Mutating an antibody Fv against a DUF3850 domain-containing protein

The target is a DUF3850 domain-containing protein: MSNTVHKKILPEYFDLVKKGIKKFELRKDEDDIQVNDFLVLDEWNGKEYTGRYVAEQVVYVLRNASQYGLMEGYCIIGFY

The starting Fv, with its heavy and light chains each numbered sequentially, is: VH: QVQLQQWGAGLLKPSETLSLTCGVYGESLSRDRWSWVRQPPGKRLEWIGEILNLRFVNYHPSLKSRVTISLDMSKNQFSLNLTSVTAADTAVYFCARLDQDGELDDYPWGQGTLVTVSS VL: DIQMTQSPSFVSASVGDRVTITCRASQGIYKYLAWYQQKPGKAPKLVIYAASNLQSGVPSRFSGSGSGTEFTLTISSLQPEDFATYYCQHDGYYTSFGQGTKLEIK

Modelled complex:
Amino acid sequence: MSNTVHKKILPEYFDLVKKGIKKFELRKDEDDIQVNDFLVLDEWNGKEYTGRYVAEQVVYVLRNASQYGLMEGYCIIGFY
Amino acid sequence: QVQLQQWGAGLLKPSETLSLTCGVYGESLSRDRWSWVRQPPGKRLEWIGEILNLRFVNYHPSLKSRVTISLDMSKNQFSLNLTSVTAADTAVYFCARLDQDGELDDYPWGQGTLVTVSS
Amino acid sequence: DIQMTQSPSFVSASVGDRVTITCRASQGIYKYLAWYQQKPGKAPKLVIYAASNLQSGVPSRFSGSGSGTEFTLTISSLQPEDFATYYCQHDGYYTSFGQGTKLEIK
Repeated sequence: MSNTVHKKILPEYFDLVKKGIKKFELRKDEDDIQVNDFLVLDEWNGKEYTGRYVAEQVVYVLRNASQYGLMEGYCIIGFY
Repeated sequence: QVQLQQWGAGLLKPSETLSLTCGVYGESLSRDRWSWVRQPPGKRLEWIGEILNLRFVNYHPSLKSRVTISLDMSKNQFSLNLTSVTAADTAVYFCARLDQDGELDDYPWGQGTLVTVSS
Repeated sequence: DIQMTQSPSFVSASVGDRVTITCRASQGIYKYLAWYQQKPGKAPKLVIYAASNLQSGVPSRFSGSGSGTEFTLTISSLQPEDFATYYCQHDGYYTSFGQGTKLEIK
């Protein structure tokens, strides 16, 4: 059973994800997101949600990688 | 130019399951939003839910416990199941490709299916 | 959950009239607001997308404007074929429709 996690995303990055160019998100690890969960990215323009969203199935989560420069408490979420 | 055609049973008794299918013609099912919308007689359009990115389902919260939207890539079709119907589910049901931003060439709707649930 | 409220509920007008229909969102939705035309027994037809963009094949007498919470659809010179019910729609995470405005031609 997969969970759905919502995150705000700024328009320039939203467009890259929607085009299939940006296939990852760097986020604070506050939702315990797992492989096979859905990451829903809700476009937020700095003032309001625009209504646009994308949903990406998580295929990989990089955690505990401070030796590679990933700030403690952050993760990289990979999706198709 | 994409065309949608829909089919399924139009007369149900209370407690039965509504089952409708929408065929997509003119292009393959895409990452777009493939939606189901209904319109009770004389009332406004009501969004039921959608399938997006070929596998993410998003349902209206008031129907979430009874609705299933599924997709069959081999037949280029998507479907609606609504369980435990009552007279309140009587409506014309439409499939549609909906838009957030106008990026697509067209936004077709199916022809509609009147579903009547006897009282 | 965003509520869409249209006004007026019905309009009775003559050919050649200018008609304006308004739609209000219960919270800001930026500009992703669509207008649909629906004739009896038919599926809705997209007229305006993203508040102000005319859909291909729609006559130029149709126009839309607005952003945030207030939106309008205008028909600059009403024609007999414009008799229909018009719906606004916000196509967000949960899609919602206005209650409709029935336009009757005298």

All structures and effects on binding described here are computed estimates, and none has been tested by experiment.

The first candidate has phenylalanine in place of heavy Glu50, aspartate in place of heavy Asn53, leucine in place of heavy Arg55 and alanine in place of light Tyr32. For predicted binding, the set is strongly detrimental, so the starting design remains the incumbent, the best so far. The three heavy positions give up hydrogen bonds to target Tyr53, Glu56, Gln57 and the Ala55 backbone, while the small alanine cannot match the tyrosine's packing on target Thr50 and Arg52. Heavy Phe50 does rest against target Tyr53, but that apparently cannot offset the losses.

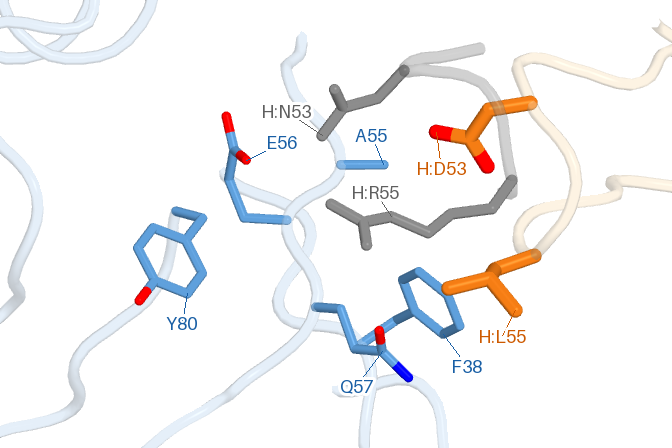
Leucine in place of heavy Arg55 and aspartate in place of heavy Asn53, with old side chains gray, new ones orange and target residues, including Phe38, Glu56 and Gln57, blue. These views use one predicted model apiece and draw its polar contacts as dashes; a bond that most other predictions lack is treated as absent in the text.

The binder bearing isoleucine in place of heavy Leu52 is predicted to underperform the incumbent. Leucine lies against target Tyr53 and Ala55, whereas isoleucine keeps only Tyr53, and heavy Glu103 also loses its salt bridge to target Arg52. Isoleucine is equally large but branches nearer the backbone, so shape probably matters here.

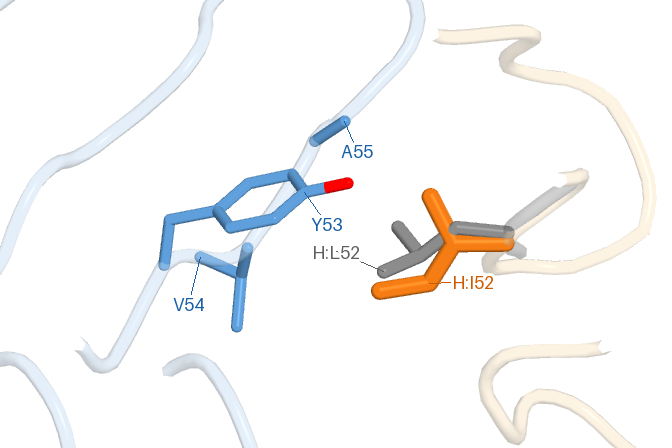
Isoleucine in place of heavy Leu52, beside target Tyr53, Val54 and Ala55.

Next come tryptophan in place of heavy Phe56, valine in place of both light Ile29 and light Tyr32, and phenylalanine in place of light Gly92. Modeled affinity falls sharply. Tryptophan keeps the phenylalanine's contacts with target Phe38, Val40, Tyr53 and Ala55 but misses Thr4. Light Val32 meets target Gly51 instead of Thr50 and Arg52, and heavy Glu103 loses its salt bridges to target Lys18 and Arg52. No single mutation can be blamed.

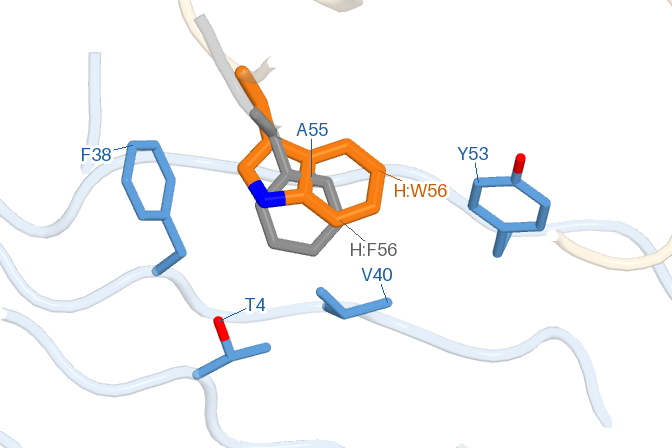
Tryptophan in place of heavy Phe56, among target Thr4, Phe38, Val40, Tyr53 and Ala55.

With leucine in place of both heavy Phe56 and light Gly92, proline in place of light Gly28 and aspartate in place of light Tyr30, the computed interaction suffers badly. The variant cannot be placed reliably on the target, so its contacts are unknown. It removes the broadly packed heavy Phe56 ring and the tyrosine that lies on target Glu48 and Thr50, and replacing glycines may also strain the loops.

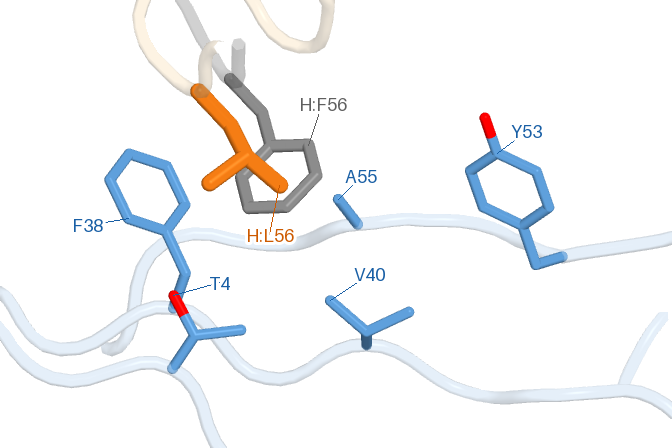
Leucine in place of heavy Phe56, with target Phe38, Val40 and Tyr53.

Another candidate puts methionine in place of heavy Arg33, lysine in place of heavy Asn53, leucine in place of heavy Arg55 and glutamine in place of heavy Asp101. As far as predicted binding goes, this is detrimental. Methionine gains packing on target Tyr53, and lysine pairs with target Glu56, although heavy Arg31 loses that partner. The hydrogen bonds from heavy Asn53, Arg55 and Asn58 disappear, and neutral glutamine cannot keep the aspartate's salt bridges to target Lys18 and Arg52.

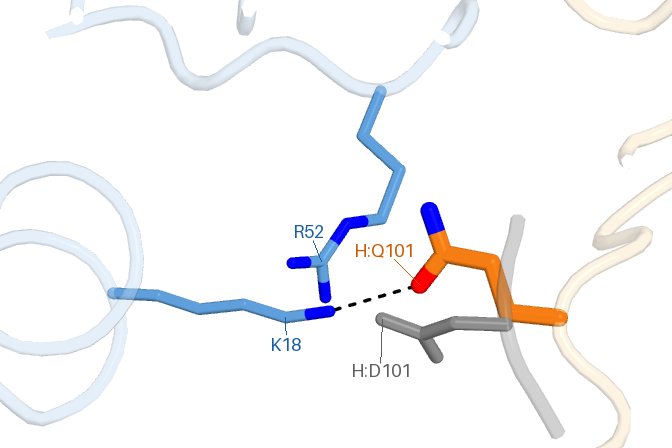
Glutamine in place of heavy Asp101, near target Lys18 and Arg52.

A binder with glutamine in place of heavy Arg31, leucine in place of heavy Asp101 and phenylalanine in place of both light Tyr30 and light Tyr32 is expected to trail the incumbent by far. No dependable binding arrangement emerges. Removing the charges that pair with target Glu56, Lys18 and Arg52 is one plausible cause, though both tyrosine hydroxyls go too.

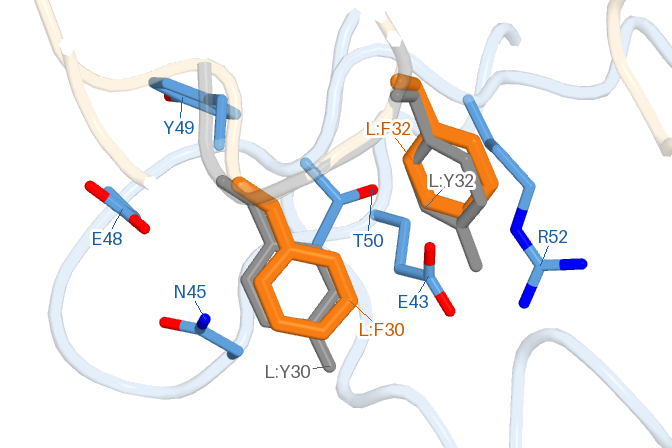
Phenylalanine in place of light Tyr30 and Tyr32, with target Glu48, Thr50 and Arg52.

With methionine in place of light Tyr93, predicted affinity diminishes. The tyrosine spans target His6, Val40 and Tyr53, while methionine reaches only Tyr53. Hydrogen bonds appear elsewhere, but heavy Glu103 loses its salt bridges. A broad ring seems to cover this stretch of the target's strands better than a slim, flexible chain.

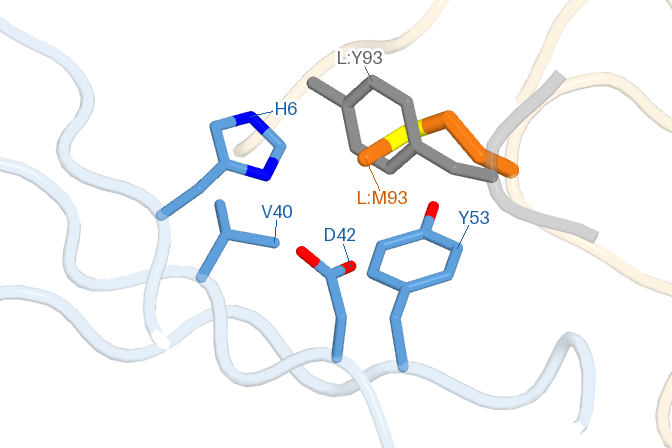
Methionine in place of light Tyr93, beside target His6, Val40 and Tyr53.

The next candidate has tyrosine in place of heavy Phe56, tryptophan in place of heavy Leu98, serine in place of heavy Glu103 and phenylalanine in place of light Tyr32. Its modeled interaction with the target suffers. Both exchanged rings keep their partners, and heavy position 98 has no lasting target contact before or after. The clearest loss is the glutamate's salt bridges to target Lys18 and Arg52, although the added bulk or altered hydroxyls could also contribute.

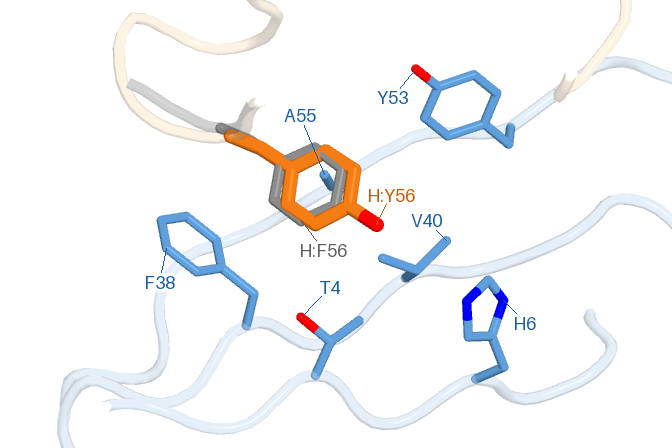
Tyrosine in place of heavy Phe56, among target Thr4, Phe38, Val40 and Tyr53.

For predicted binding, asparagine in place of heavy Gln100 is neutral, and the incumbent stays. Glutamine leans on target Arg52, whereas the shorter asparagine holds no persistent contact. That packing apparently contributes little in this setting.

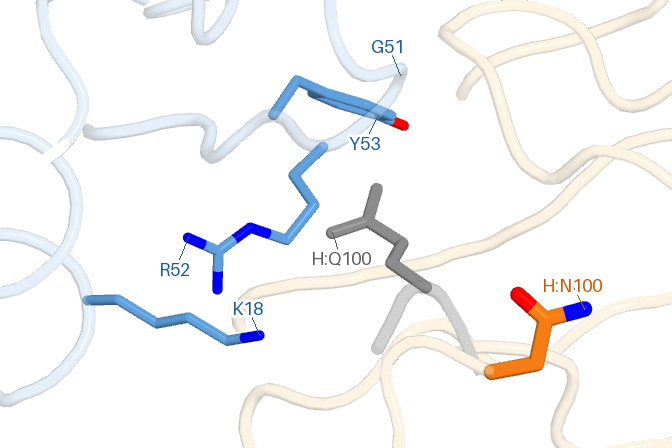
Asparagine in place of heavy Gln100, with target Lys18, Arg52 and Tyr53.

The binder bearing tyrosine in place of heavy Arg33, phenylalanine in place of both heavy Asn53 and light Tyr93, and glutamate in place of light Asp91 is predicted to fall far below the incumbent. Heavy Tyr33 engages target Tyr53, and light Phe93 preserves the old ring's contacts. However, the asparagine's hydrogen bonds to target Ala55 and Glu56 vanish, and heavy Leu52 and Phe56 both lose their packing on target Tyr53. Disturbing this heavy chain loop probably outweighs the gain.

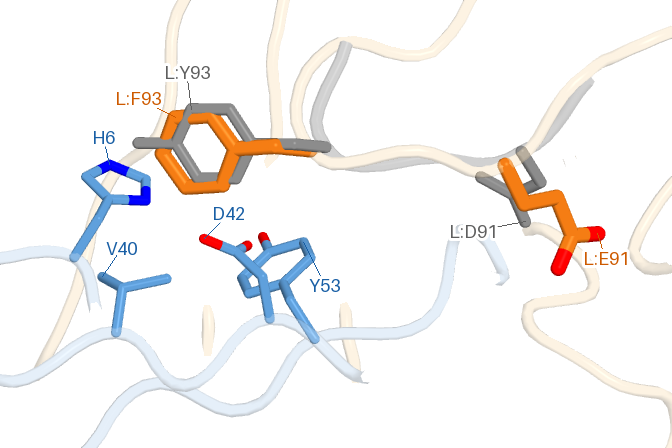
Phenylalanine in place of light Tyr93 and glutamate in place of light Asp91, with target His6, Val40 and Tyr53.

With alanine in place of light Asp91, computed affinity improves, and this candidate becomes the incumbent. Aspartate only grazes target Gly51, and alanine only grazes Gly51 and Arg52, so the contacts do not explain the gain. One possibility is relief from the cost of stripping water off a charge that has no partner on the target.

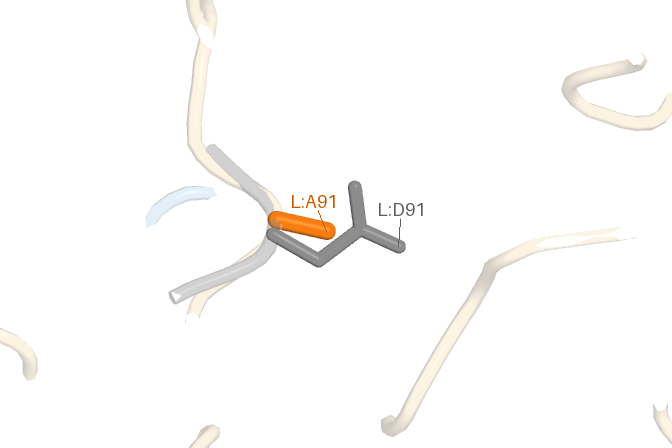
Alanine in place of light Asp91, with no target residue near enough to show.

With aspartate in place of light Tyr30, the predicted interaction is essentially unaffected, and the incumbent keeps its tyrosine. Aspartate retains the backbone hydrogen bond to target Glu48 and the packing on Thr50. It trades ring contact with Glu48 for a hydrogen bond to target Asn45, seemingly an even exchange.

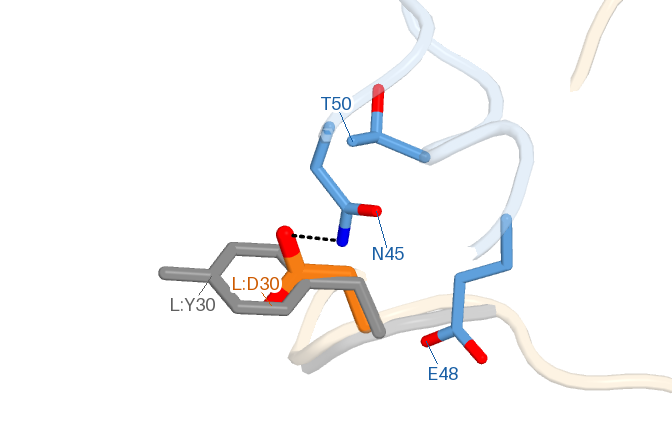
Aspartate in place of light Tyr30, near target Asn45, Glu48 and Thr50.

A candidate confined to the light chain has tyrosine in place of Ile29, leucine in place of Tyr30, lysine in place of Tyr32 and glycine in place of Tyr93. The effect on modeled binding is severely detrimental. Its position on the target is uncertain, so new contacts cannot be read. It gives up the rings that cover target Thr50, Arg52, His6 and Tyr53, and a lysine near target Arg52 could add repulsion.

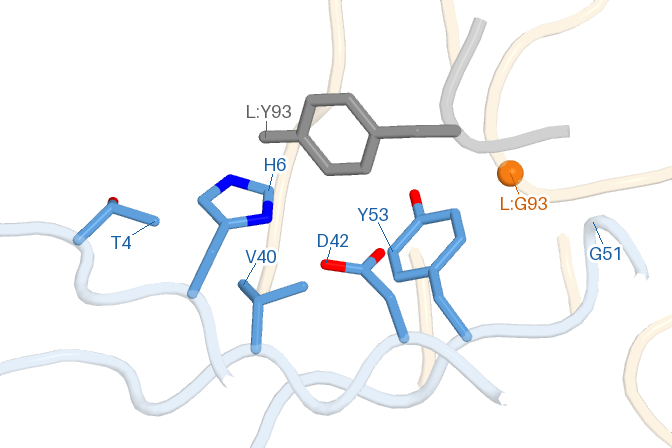
Glycine in place of light Tyr93, overlaid on the earlier design's pose, with target His6, Val40 and Tyr53.

The binder with phenylalanine in place of heavy Leu98, proline in place of heavy Gly102, aspartate in place of light Tyr30 and tryptophan in place of light Thr95 is predicted to outperform the incumbent, and all four mutations carry forward. Light Asp30 again bonds to target Asn45, though it sits near the like charge of Glu48. The new aromatic residues, like those they replace, make no steady target contact, and proline merely brushes target Arg52. Heavy Arg33 gains a hydrogen bond to the target Gly51 backbone, while heavy Asp101 loses its salt bridges. Since the aspartate alone is neutral, the benefit probably involves the other mutations, perhaps through loop shape or stiffness.

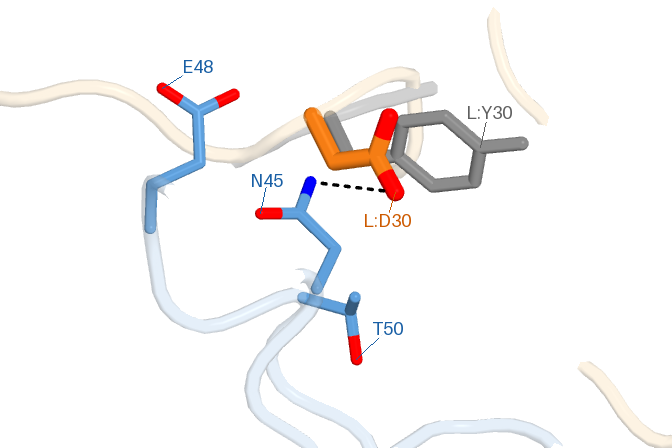
Aspartate in place of light Tyr30, beside target Asn45, Glu48 and Thr50.

With valine in place of heavy Phe56, expected affinity drops steeply against the new incumbent. Valine touches target Phe38, Ala55 and Glu56 but no longer reaches Thr4, Val40 or Tyr53. This lone mutation suggests that being hydrophobic is insufficient here, and that the side chain must also span the patch.

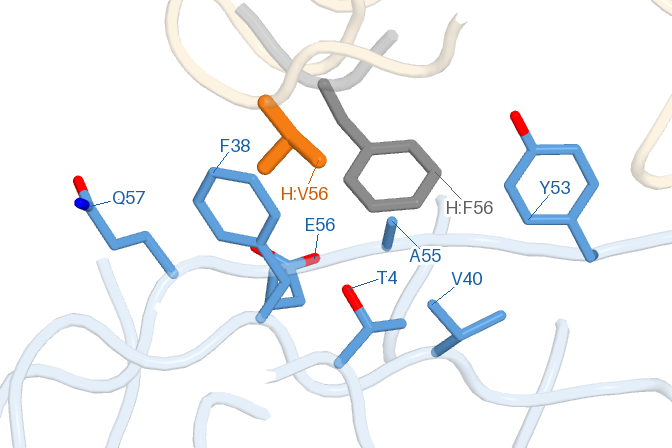
Valine in place of heavy Phe56, with target Phe38, Val40, Tyr53, Ala55 and Glu56.

With phenylalanine in place of heavy Leu29 and glutamate in place of heavy Asp99, the modeled interaction benefits, and both mutations join the incumbent. Glutamate keeps the aspartate's salt bridge to target Lys18, while heavy position 29 still has no stable target contact. Heavy Asp32 now also pairs with target Lys18, and heavy Leu52 gains packing on target Val54 and Ala55, though heavy Arg33 loses its bond to target Gly51. The loops may be settling into a closer fit, through either mutation or both.

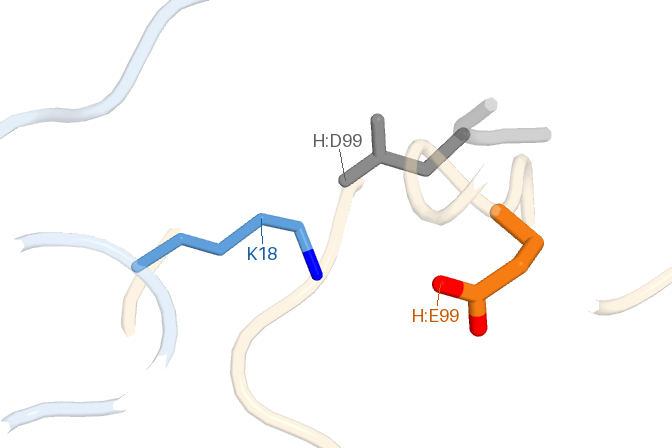
Glutamate in place of heavy Asp99, beside target Lys18.

For predicted binding, valine in place of heavy Glu50 together with methionine in place of heavy Leu52 is highly detrimental. The model yields no trustworthy placement. Valine cannot supply the glutamate's hydrogen bond to target Tyr53, and methionine may fit less snugly than leucine along target Tyr53, Val54 and Ala55.

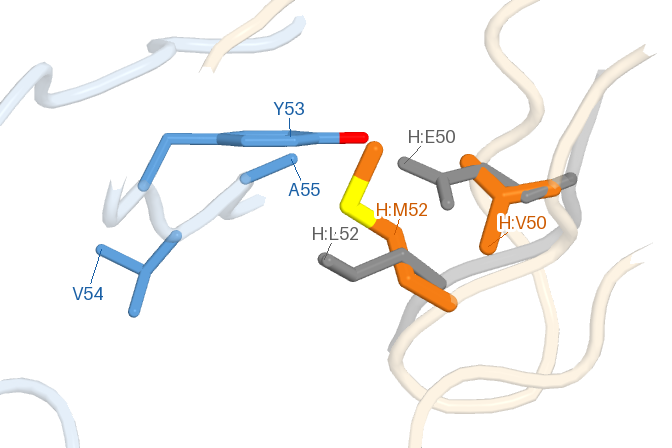
Methionine in place of heavy Leu52 and valine in place of heavy Glu50, overlaid on the earlier design's pose, with target Tyr53, Val54 and Ala55.

The best design overall carries heavy Phe29, Phe98, Glu99 and Pro102 with light Asp30, Ala91 and Trp95, and is predicted to bind far better than the start. Its sequence is: VH: QVQLQQWGAGLLKPSETLSLTCGVYGESFSRDRWSWVRQPPGKRLEWIGEILNLRFVNYHPSLKSRVTISLDMSKNQFSLNLTSVTAADTAVYFCARFEQDPELDDYPWGQGTLVTVSS VL: DIQMTQSPSFVSASVGDRVTITCRASQGIDKYLAWYQQKPGKAPKLVIYAASNLQSGVPSRFSGSGSGTEFTLTISSLQPEDFATYYCQHAGYYWSFGQGTKLEIK

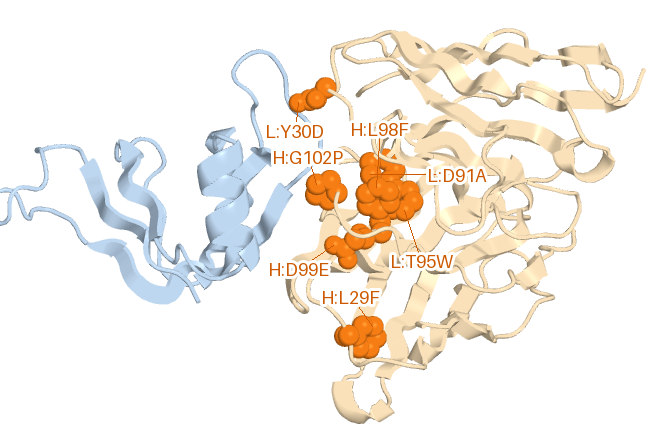
The final complex, with the target pale blue, the binder pale orange and side chains that differ from the start as orange spheres.

Against this target, the predictions favor close packing around its Tyr53 and the neighboring strands: phenylalanine at heavy 56, leucine at heavy 52 and an aromatic ring at light 93. Hydrogen bonds from heavy Glu50, Asn53, Arg55 and Asn58 surround that core, and light Tyr32 covers target Thr50 and Arg52, although none of these five is tested alone. Target Lys18 is met by acidic side chains, finally heavy Asp32 and Glu99, while light 30 accepts either tyrosine or aspartate.

The predictions disfavor shrinking the core rings, changing the branching at heavy 52 and combinations that strip away the surrounding hydrogen bonds. They favor leaving that core intact, placing a small, uncharged alanine at light 91 and seeking further gains at loop positions that touch the target lightly or not at all.